Reading the interface of a minibinder against an S100 protein

The surface this binder covers is mostly helical and largely hydrophobic, running from the target's N-terminal helix across its middle to its C-terminal helix. The target is Protein S100 from Percomorphaceae, possibly a single domain of it, and the binder is a 91-residue minibinder that meets it with two helices.

Target sequence: MFYLLYQERKARKDQEDSCRNSLPTHIPELFMMESAVAVLVSQFKAYAGSDGSSDTLSRDEFHRLVTSELPNMVKNAGDPAVVDQLMSSLDKDNDGELSFLEFWQLIGHLASKHGGFSQ

Starting binder sequence: DPPSSPLSDDEKRILRRIYEKEIPKLIRAIFRSLFRIARLLAQLEDAVDNGESEEEIARIDRKLAKEARTALRLMLMLLFVGFLMEQVMNQ

Structure prediction before any mutation:
Amino acid sequence: MFYLLYQERKARKDQEDSCRNSLPTHIPELFMMESAVAVLVSQFKAYAGSDGSSDTLSRDEFHRLVTSELPNMVKNAGDPAVVDQLMSSLDKDNDGELSFLEFWQLIGHLASKHGGFSQ
Amino acid sequence: DPPSSPLSDDEKRILRRIYEKEIPKLIRAIFRSLFRIARLLAQLEDAVDNGESEEEIARIDRKLAKEARTALRLMLMLLFVGFLMEQVMNQ
């Protein structure tokens, strides 16, 4: 999967570089980080369905993901409803789905809130 | 009292301090994982450009999948810790 994604991105970038005067060229570090984020999106889609075709996680898929990846945190919370409460706190529009964008925005929010504002 | 007695002021202070220490660690671990993914992508580029075997390319691809799962697990941990800290602070 990621090999094909890399090949497609490299081909597009080589084509863009041949038009250098009309477009600002990438900075190598930015290209690598953009590709790293694409890898995360691909992995998130894999959790969203067996073939990775959906951009959202249902409540049941999220519950299975958290309990399979973080079993000790779920157990140590001591509340059997904790994963459902977590999902409800993340799903701000209450549509029962969690998009990668919502997931990413909440990561950024926590980093901003706790990265320099301890009060 | 019921099994879910409110936390004492001392217990809240201890939990808040634990979560406050964990959040920067998780953020750092997430960025380390993203940089590791970026390095693996550079290794993949080199393997393709040098005409390395399908087995070597597949090995790097499996490492990418593993590191992507690690990064997402760390992000889930961060969201979970942030949620738990918010609950403690709101008691």

All structures and effects here come from computer prediction rather than measurement. Each candidate carries mutations in the binder and is compared with the incumbent, the best design so far, which changes only when a candidate beats it.

Problem. How would A71K+L72F change the binder's predicted engagement with the target?

Solution. It weakens engagement greatly, and no reliable pose emerges. On the binder's second helix, Ala71 grazes target Leu40, while Leu72 sits among target Leu40, Gln43, Tyr47 and Phe103. A long charged chain beside a rigid ring may be too much for this space.

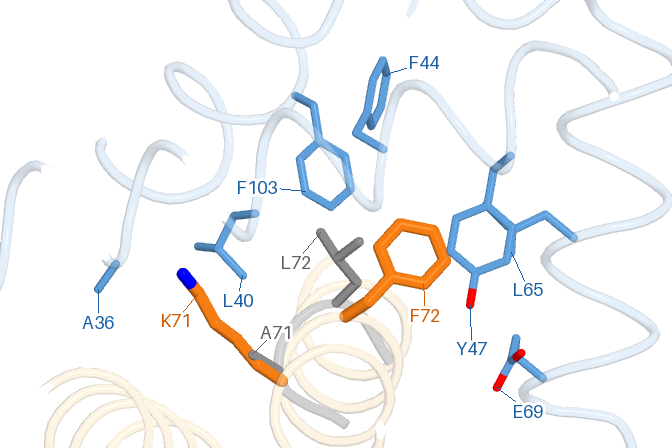
L72F and A71K overlaid on the incumbent's pose near target Leu40, Tyr47 and Phe103, with old side chains gray, new ones orange and target residues blue. In every panel, a dashed line is a polar contact in that particular model; a bond that most other predictions lack is treated as absent in the text.

Problem. Label I37A+L41E as a predicted gain, loss or neutral for binding.

Solution. Loss. On the first helix, binder Ile37 covers target Ala36 and Val39, and binder Leu41 covers target Ser35 and Val39. Both replacements only brush this patch, probably because alanine is too short and glutamate too polar.

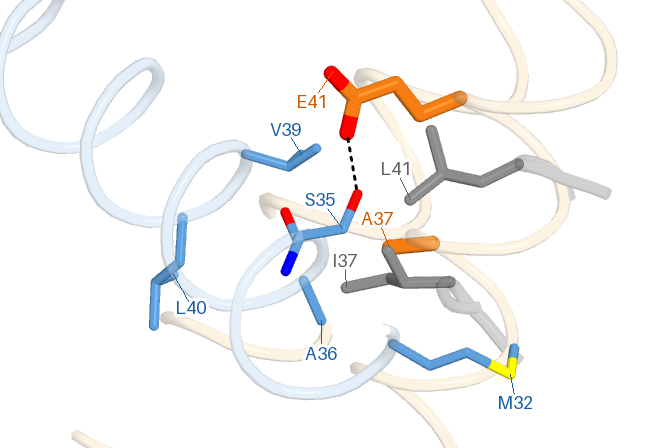
L41E and I37A beside target Ser35, Ala36 and Val39.

Problem. If we swap in L41S+A68Y, is the binder expected to hold the target differently?

Solution. Yes, it loses hold. Binder Ser41 hardly reaches target Ser35 and Val39. Binder Tyr68 keeps alanine's contact with target Gln43 and adds Leu40 and a hydrogen bond to the Phe44 backbone, but binder Leu72 loses target Gln43 and Phe103. The ring may gain contacts at its neighbor's expense.

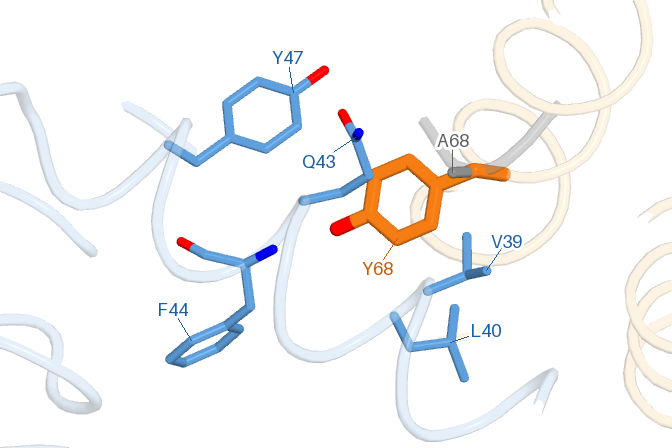
A68Y beside target Leu40, Gln43 and Phe44.

Problem. Is M75L+F83S predicted to bind more strongly or more weakly than the incumbent?

Solution. Much more weakly. Binder Leu75 keeps methionine's partners, target Leu40, Phe103, Trp104 and Ile107. Binder Ser83, however, gives up phenylalanine's packing against target Gln85, Leu86 and Ser89. The missing ring is the likelier cause, though neither mutation is tested alone.

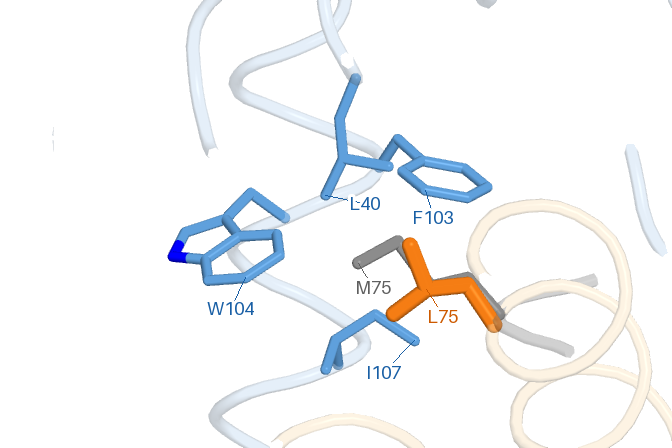
M75L among target Leu40, Phe103, Trp104 and Ile107.

Problem. What does I27L+L78Y+F80Y+E86F do to modelled engagement?

Solution. It weakens it sharply, leaving no trustworthy pose. In the incumbent, Ile27 rests on target Ala111, Leu78 on target Ile107 and Leu110, and Glu86 just brushes target Lys113. Binder Phe80 lies among target Val66, Met73, Val74, Val82 and Leu86, an oily pocket that may suit a tyrosine hydroxyl poorly.

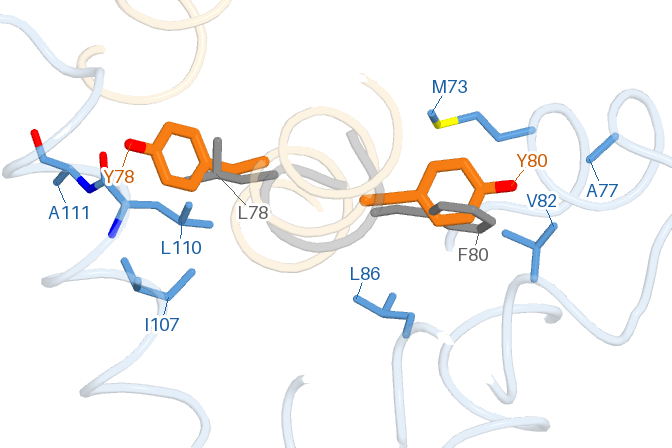
F80Y and L78Y near target Met73, Val82, Leu86, Ile107 and Leu110.

Problem. Is I23D+L72T+L76Y+M77Y a predicted gain, loss or neutral?

Solution. A large loss, with no dependable pose. Binder Ile23, which lies against target His114, becomes charged, and binder Leu72 becomes small and polar. Tyrosines replace binder Leu76, on target Leu65 and Phe103, and binder Met77, on target Leu70 and Met73. Lost packing and crowding could both contribute.

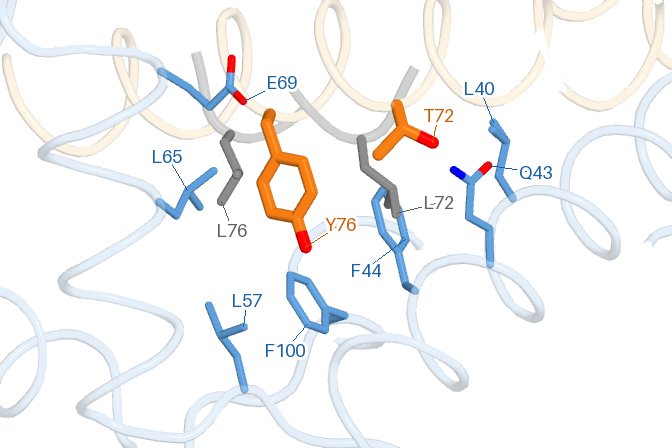
L76Y and L72T near target Leu40, Phe44 and Leu65.

Problem. With L64Y+L76H swapped in, does the predicted hold change?

Solution. Yes, it loses much of its hold, and the pose becomes uncertain. Binder Leu64 normally meets target Phe2, and binder Leu76 meets target Leu65 and Phe103. Rigid rings with polar groups may fit these nonpolar surfaces less well than leucine.

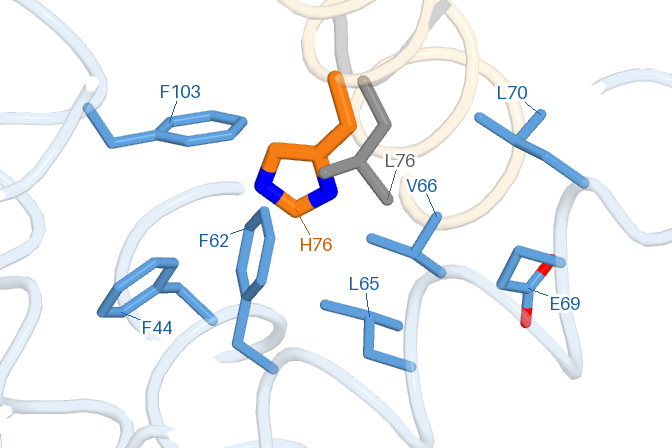
L76H overlaid on the incumbent's pose near target Leu65, Leu70 and Phe103.

Problem. Should we expect E54Q+L72M to be a stronger or weaker binder than the incumbent?

Solution. Stronger, so it becomes the incumbent. Binder position 54 has no steady target contact before or after. Binder Met72 keeps target Gln43, Tyr47 and Phe103 but loses Leu40, and binder Leu76 loses target Phe103. These contacts do not explain the gain, although flexible methionine may settle in more comfortably.

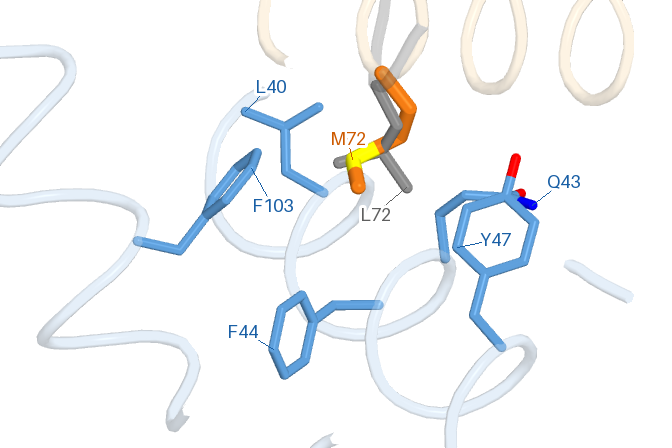
L72M among target Gln43, Tyr47 and Phe103.

Problem. How would L44A+E45I+V48N+A71D alter predicted engagement?

Solution. It weakens engagement severely, and the binder cannot be placed reliably. In the incumbent, Glu45 and Val48 lie against target Tyr6, with Leu44 touching it lightly, so the mutations rework that ring's cover. Binder Asp71 also puts a charge at a position that grazes nonpolar target Leu40, which may add to the cost.

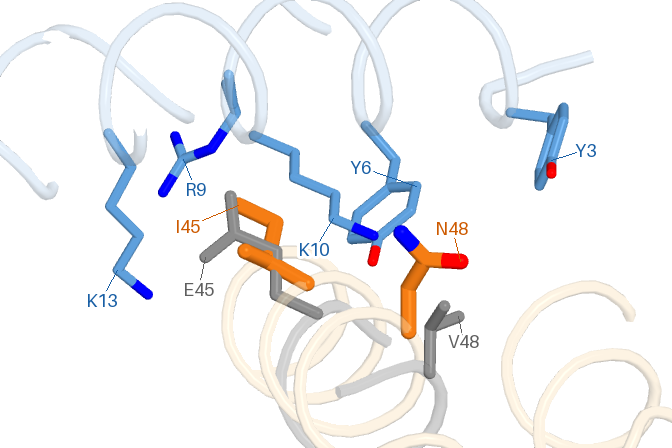
E45I and V48N overlaid on the incumbent's pose near target Tyr3, Tyr6 and Lys10.

Problem. Label E45D+M85K as gain, loss or neutral for computed binding.

Solution. Neutral, so the incumbent stays. Binder Asp45 keeps target Tyr6 and adds a salt bridge to Lys10, while binder Val48 loses target Tyr6. Binder Lys85 trades methionine's packing on target His114 for a hydrogen bond, but sits near the like charge of target Lys113. Benefits and costs may cancel.

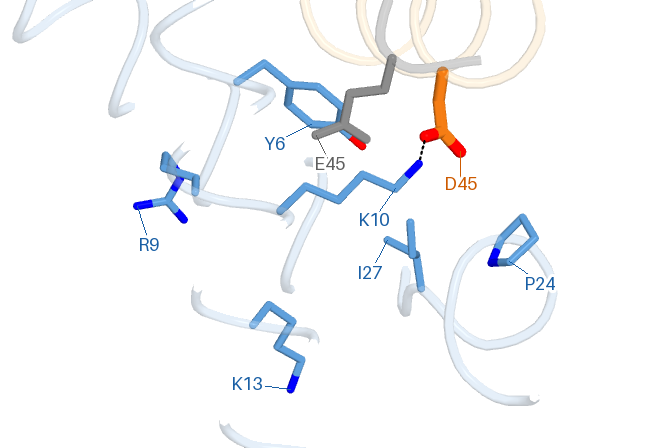
E45D beside target Tyr6 and Lys10.

Problem. If we swap in F35L+I37K, does the modelled binder hold on differently?

Solution. Yes, far less well, with no credible pose. Binder Phe35 had covered target Met33, and binder Ile37 target Ala36 and Val39. Shrinking one and charging the other probably spoils the match to this hydrophobic face.

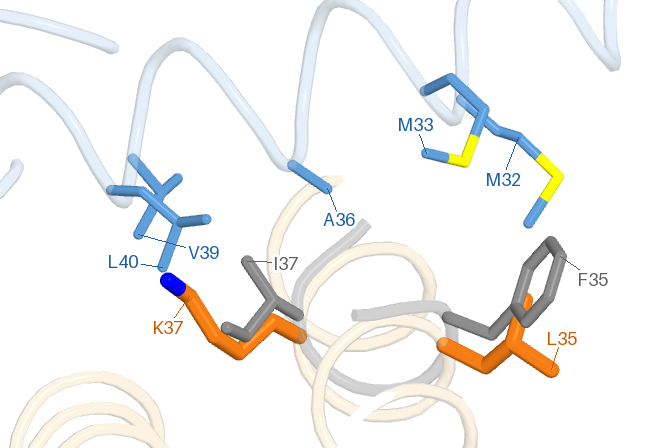
I37K and F35L overlaid on the incumbent's pose near target Met33, Ala36 and Val39.

Problem. Is R28I+A68S+R69S+V81A predicted to be stronger or weaker than the incumbent?

Solution. Far weaker. Binder Ser68 swaps packing on target Gln43 for a hydrogen bond, but binder Ser69 loses arginine's salt bridge to target Glu69. Binder Ala81 loses a faint contact with target Met73, and binder position 28 has no steady contact either way. The lost bridge may matter, but it is not isolated.

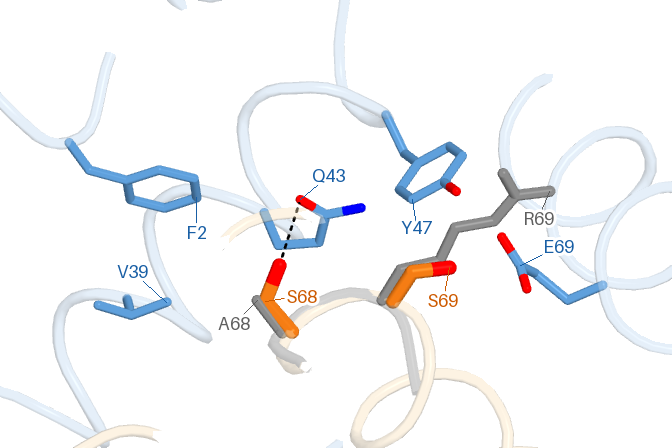
A68S and R69S near target Gln43 and Glu69.

Problem. How would P3N+A42R+E45D+V81T change computed engagement?

Solution. It strengthens engagement, and all four mutations carry forward. Where alanine made no steady contact, binder Arg42 forms a salt bridge with target Glu29 and lies against Met32. Binder Asp45 adds a hydrogen bond to target Tyr6 and a salt bridge to Lys10. Binder Asn3 stays clear of the target, and binder Thr81 still only grazes target Met73. The complementary charges plausibly help, though no single mutation can take the credit.

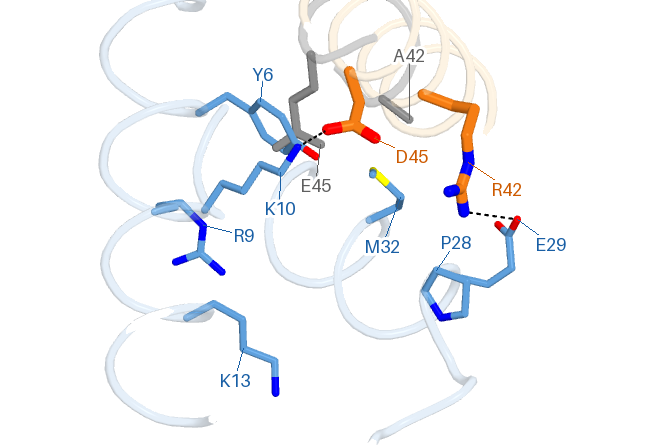
E45D and A42R near target Tyr6, Lys10, Glu29 and Met32.

Problem. Is L41H+D61Y+F80W+F83H an expected gain, loss or neutral?

Solution. A heavy loss. Binder Tyr61 gives up aspartate's hydrogen bonds to the backbone of target Phe2 and Tyr3. Binder His41 hydrogen bonds to target Tyr6 and Ser35 but leaves Ala36 and Val39. Binder Trp80 reaches target Ala77 and Val83 while losing Leu70, and binder His83 loses target Ser89. The new contacts apparently cannot replace the old.

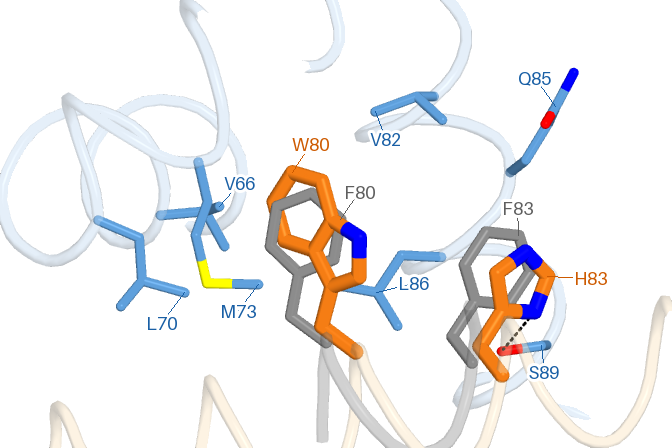
F80W and F83H near target Met73, Val82, Gln85 and Leu86.

Problem. Does swapping in R42A+A65D+A68T+L76I change the predicted hold?

Solution. Yes, it loosens greatly. Binder Ala42 loses the salt bridge to target Glu29 and the contact with Met32. Binder Asp65 brings a charge against target Phe2, and binder Thr68 shifts from that ring to target Val39. Binder Ile76 keeps target Leu65 and Phe103. The lost bridge and the disturbance around target Phe2 are both plausible causes.

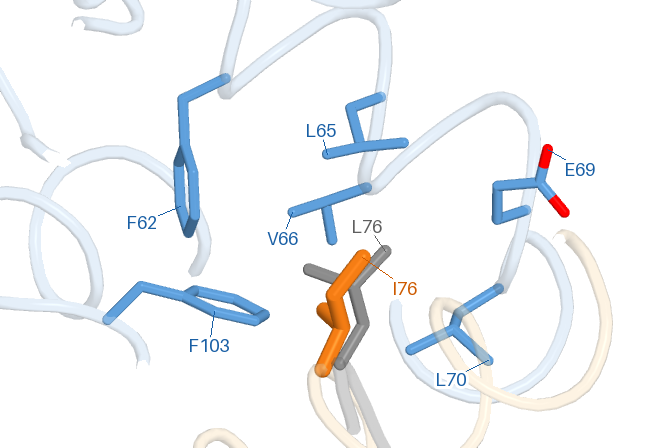
L76I among target Leu65, Leu70 and Phe103.

Problem. Is L41F+D45R+L79R+F83L modelled as stronger or weaker than the incumbent?

Solution. Much weaker, without a reliable pose. Binder Leu79 occupies a pocket of target Leu90, Phe103, Leu106 and Ile107, where arginine's charge would likely be costly. Binder Arg45 reverses the charge that paired with target Lys10. Binder positions 41 and 83, both well packed before, also change size.

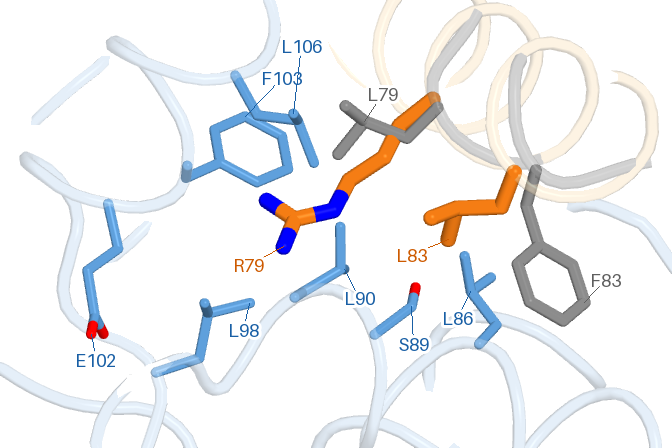
L79R and F83L overlaid on the incumbent's pose near target Leu86, Leu90, Phe103 and Leu106.

Problem. What does E20Q+I23M+P24Q+A38I do to predicted engagement?

Solution. It strengthens it, giving a new incumbent. Binder Ile38 extends alanine's contact with target Met32 to Met33, although binder Phe35 loses that methionine. Binder Met23 keeps target His114, which binder Ile27 now packs against and binder Gln20 and Gln24 brush. Fuller packing may help, as may removing a proline from the helix.

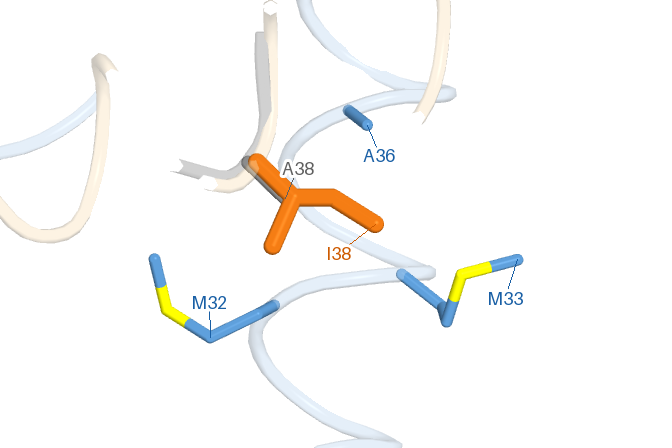
A38I beside target Met32, Met33 and Ala36.

Problem. Label R42I+M75V as a predicted gain, loss or neutral.

Solution. A large loss. Binder Ile42 cannot keep arginine's salt bridge to target Glu29 or its hydrogen bond to the target Ile27 backbone. Binder Val75 keeps target Ile107 and gains Phe44, but loses Phe103 and Trp104. Both positions seem to need reach.

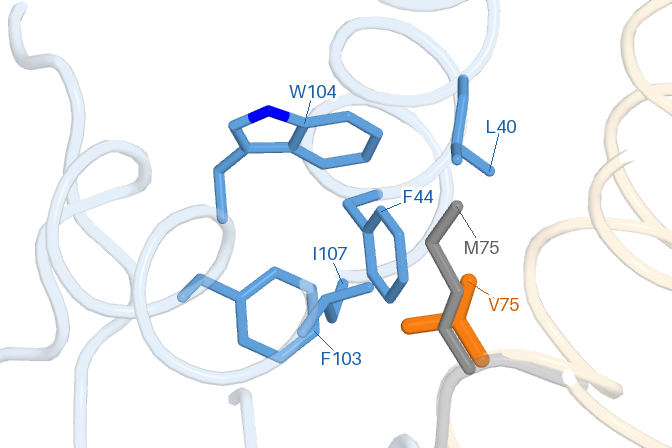
M75V near target Phe44, Phe103, Trp104 and Ile107.

Problem. If we swap in M23F+L41M+L44P+L84F, is the hold expected to differ?

Solution. Yes, it weakens greatly. Binder Phe23 adds target Leu110, and binder Phe84 firms up light contacts with target Ala77 and Val82. But binder Met41 loses target Val39, binder Pro44 loses target Tyr6, and the salt bridge from binder Asp45 to target Lys10 disappears. Proline lacks a backbone hydrogen bond donor and may distort the helix.

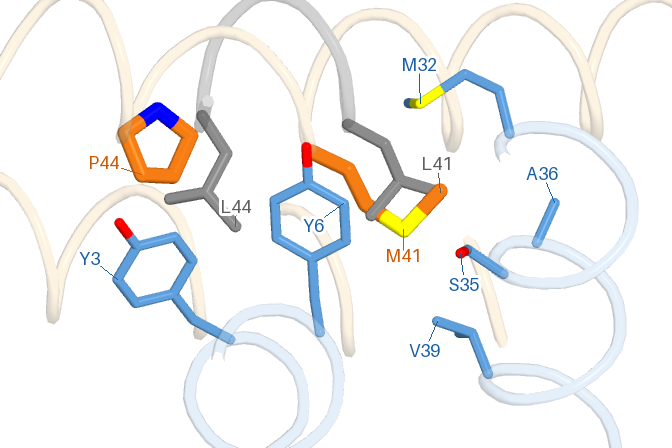
L41M and L44P near target Tyr3, Tyr6, Met32 and Val39.

The best design combines E54Q+L72M, P3N+A42R+E45D+V81T and E20Q+I23M+P24Q+A38I. It is predicted to bind far better than the start, with a confidently modelled interface.

Final binder sequence: DPNSSPLSDDEKRILRRIYQKEMQKLIRAIFRSLFRIIRLLRQLDDAVDNGESQEEIARIDRKLAKEARTAMRLMLMLLFTGFLMEQVMNQ

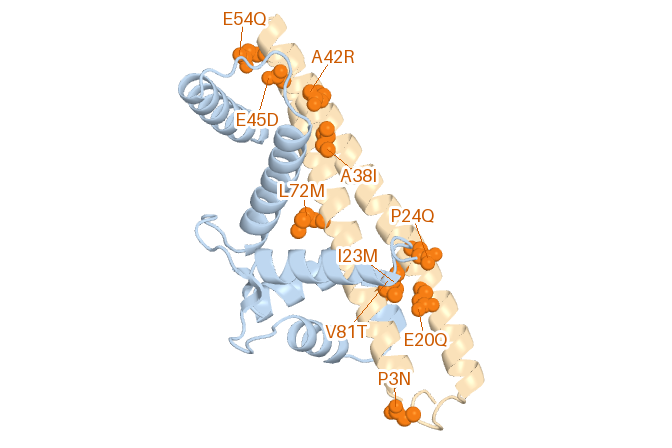
The final complex, with the target pale blue, the binder pale orange and side chains that differ from the start as orange spheres.

Because the mutations come in groups, lessons about single positions are inferences. The predictions favor a hydrophobic core on the binder's second helix: flexible methionine at 72, methionine at 75 reaching target Phe103 and Trp104, leucines at 76, 78 and 79, and phenylalanines at 80 and 83 around target Leu86. On the first helix, they favor isoleucines at 37 and 38 and leucine at 41, covering the target face from Met32 to Val39.

At the edges, they favor matched polar groups: binder Arg42 for target Glu29, binder Asp45 for target Tyr6 and Lys10, and binder Asp61 for the target's N-terminal backbone. They disfavor charges or polar rings on the hydrophobic patches, shortening well-packed side chains, and proline within a contacting helix.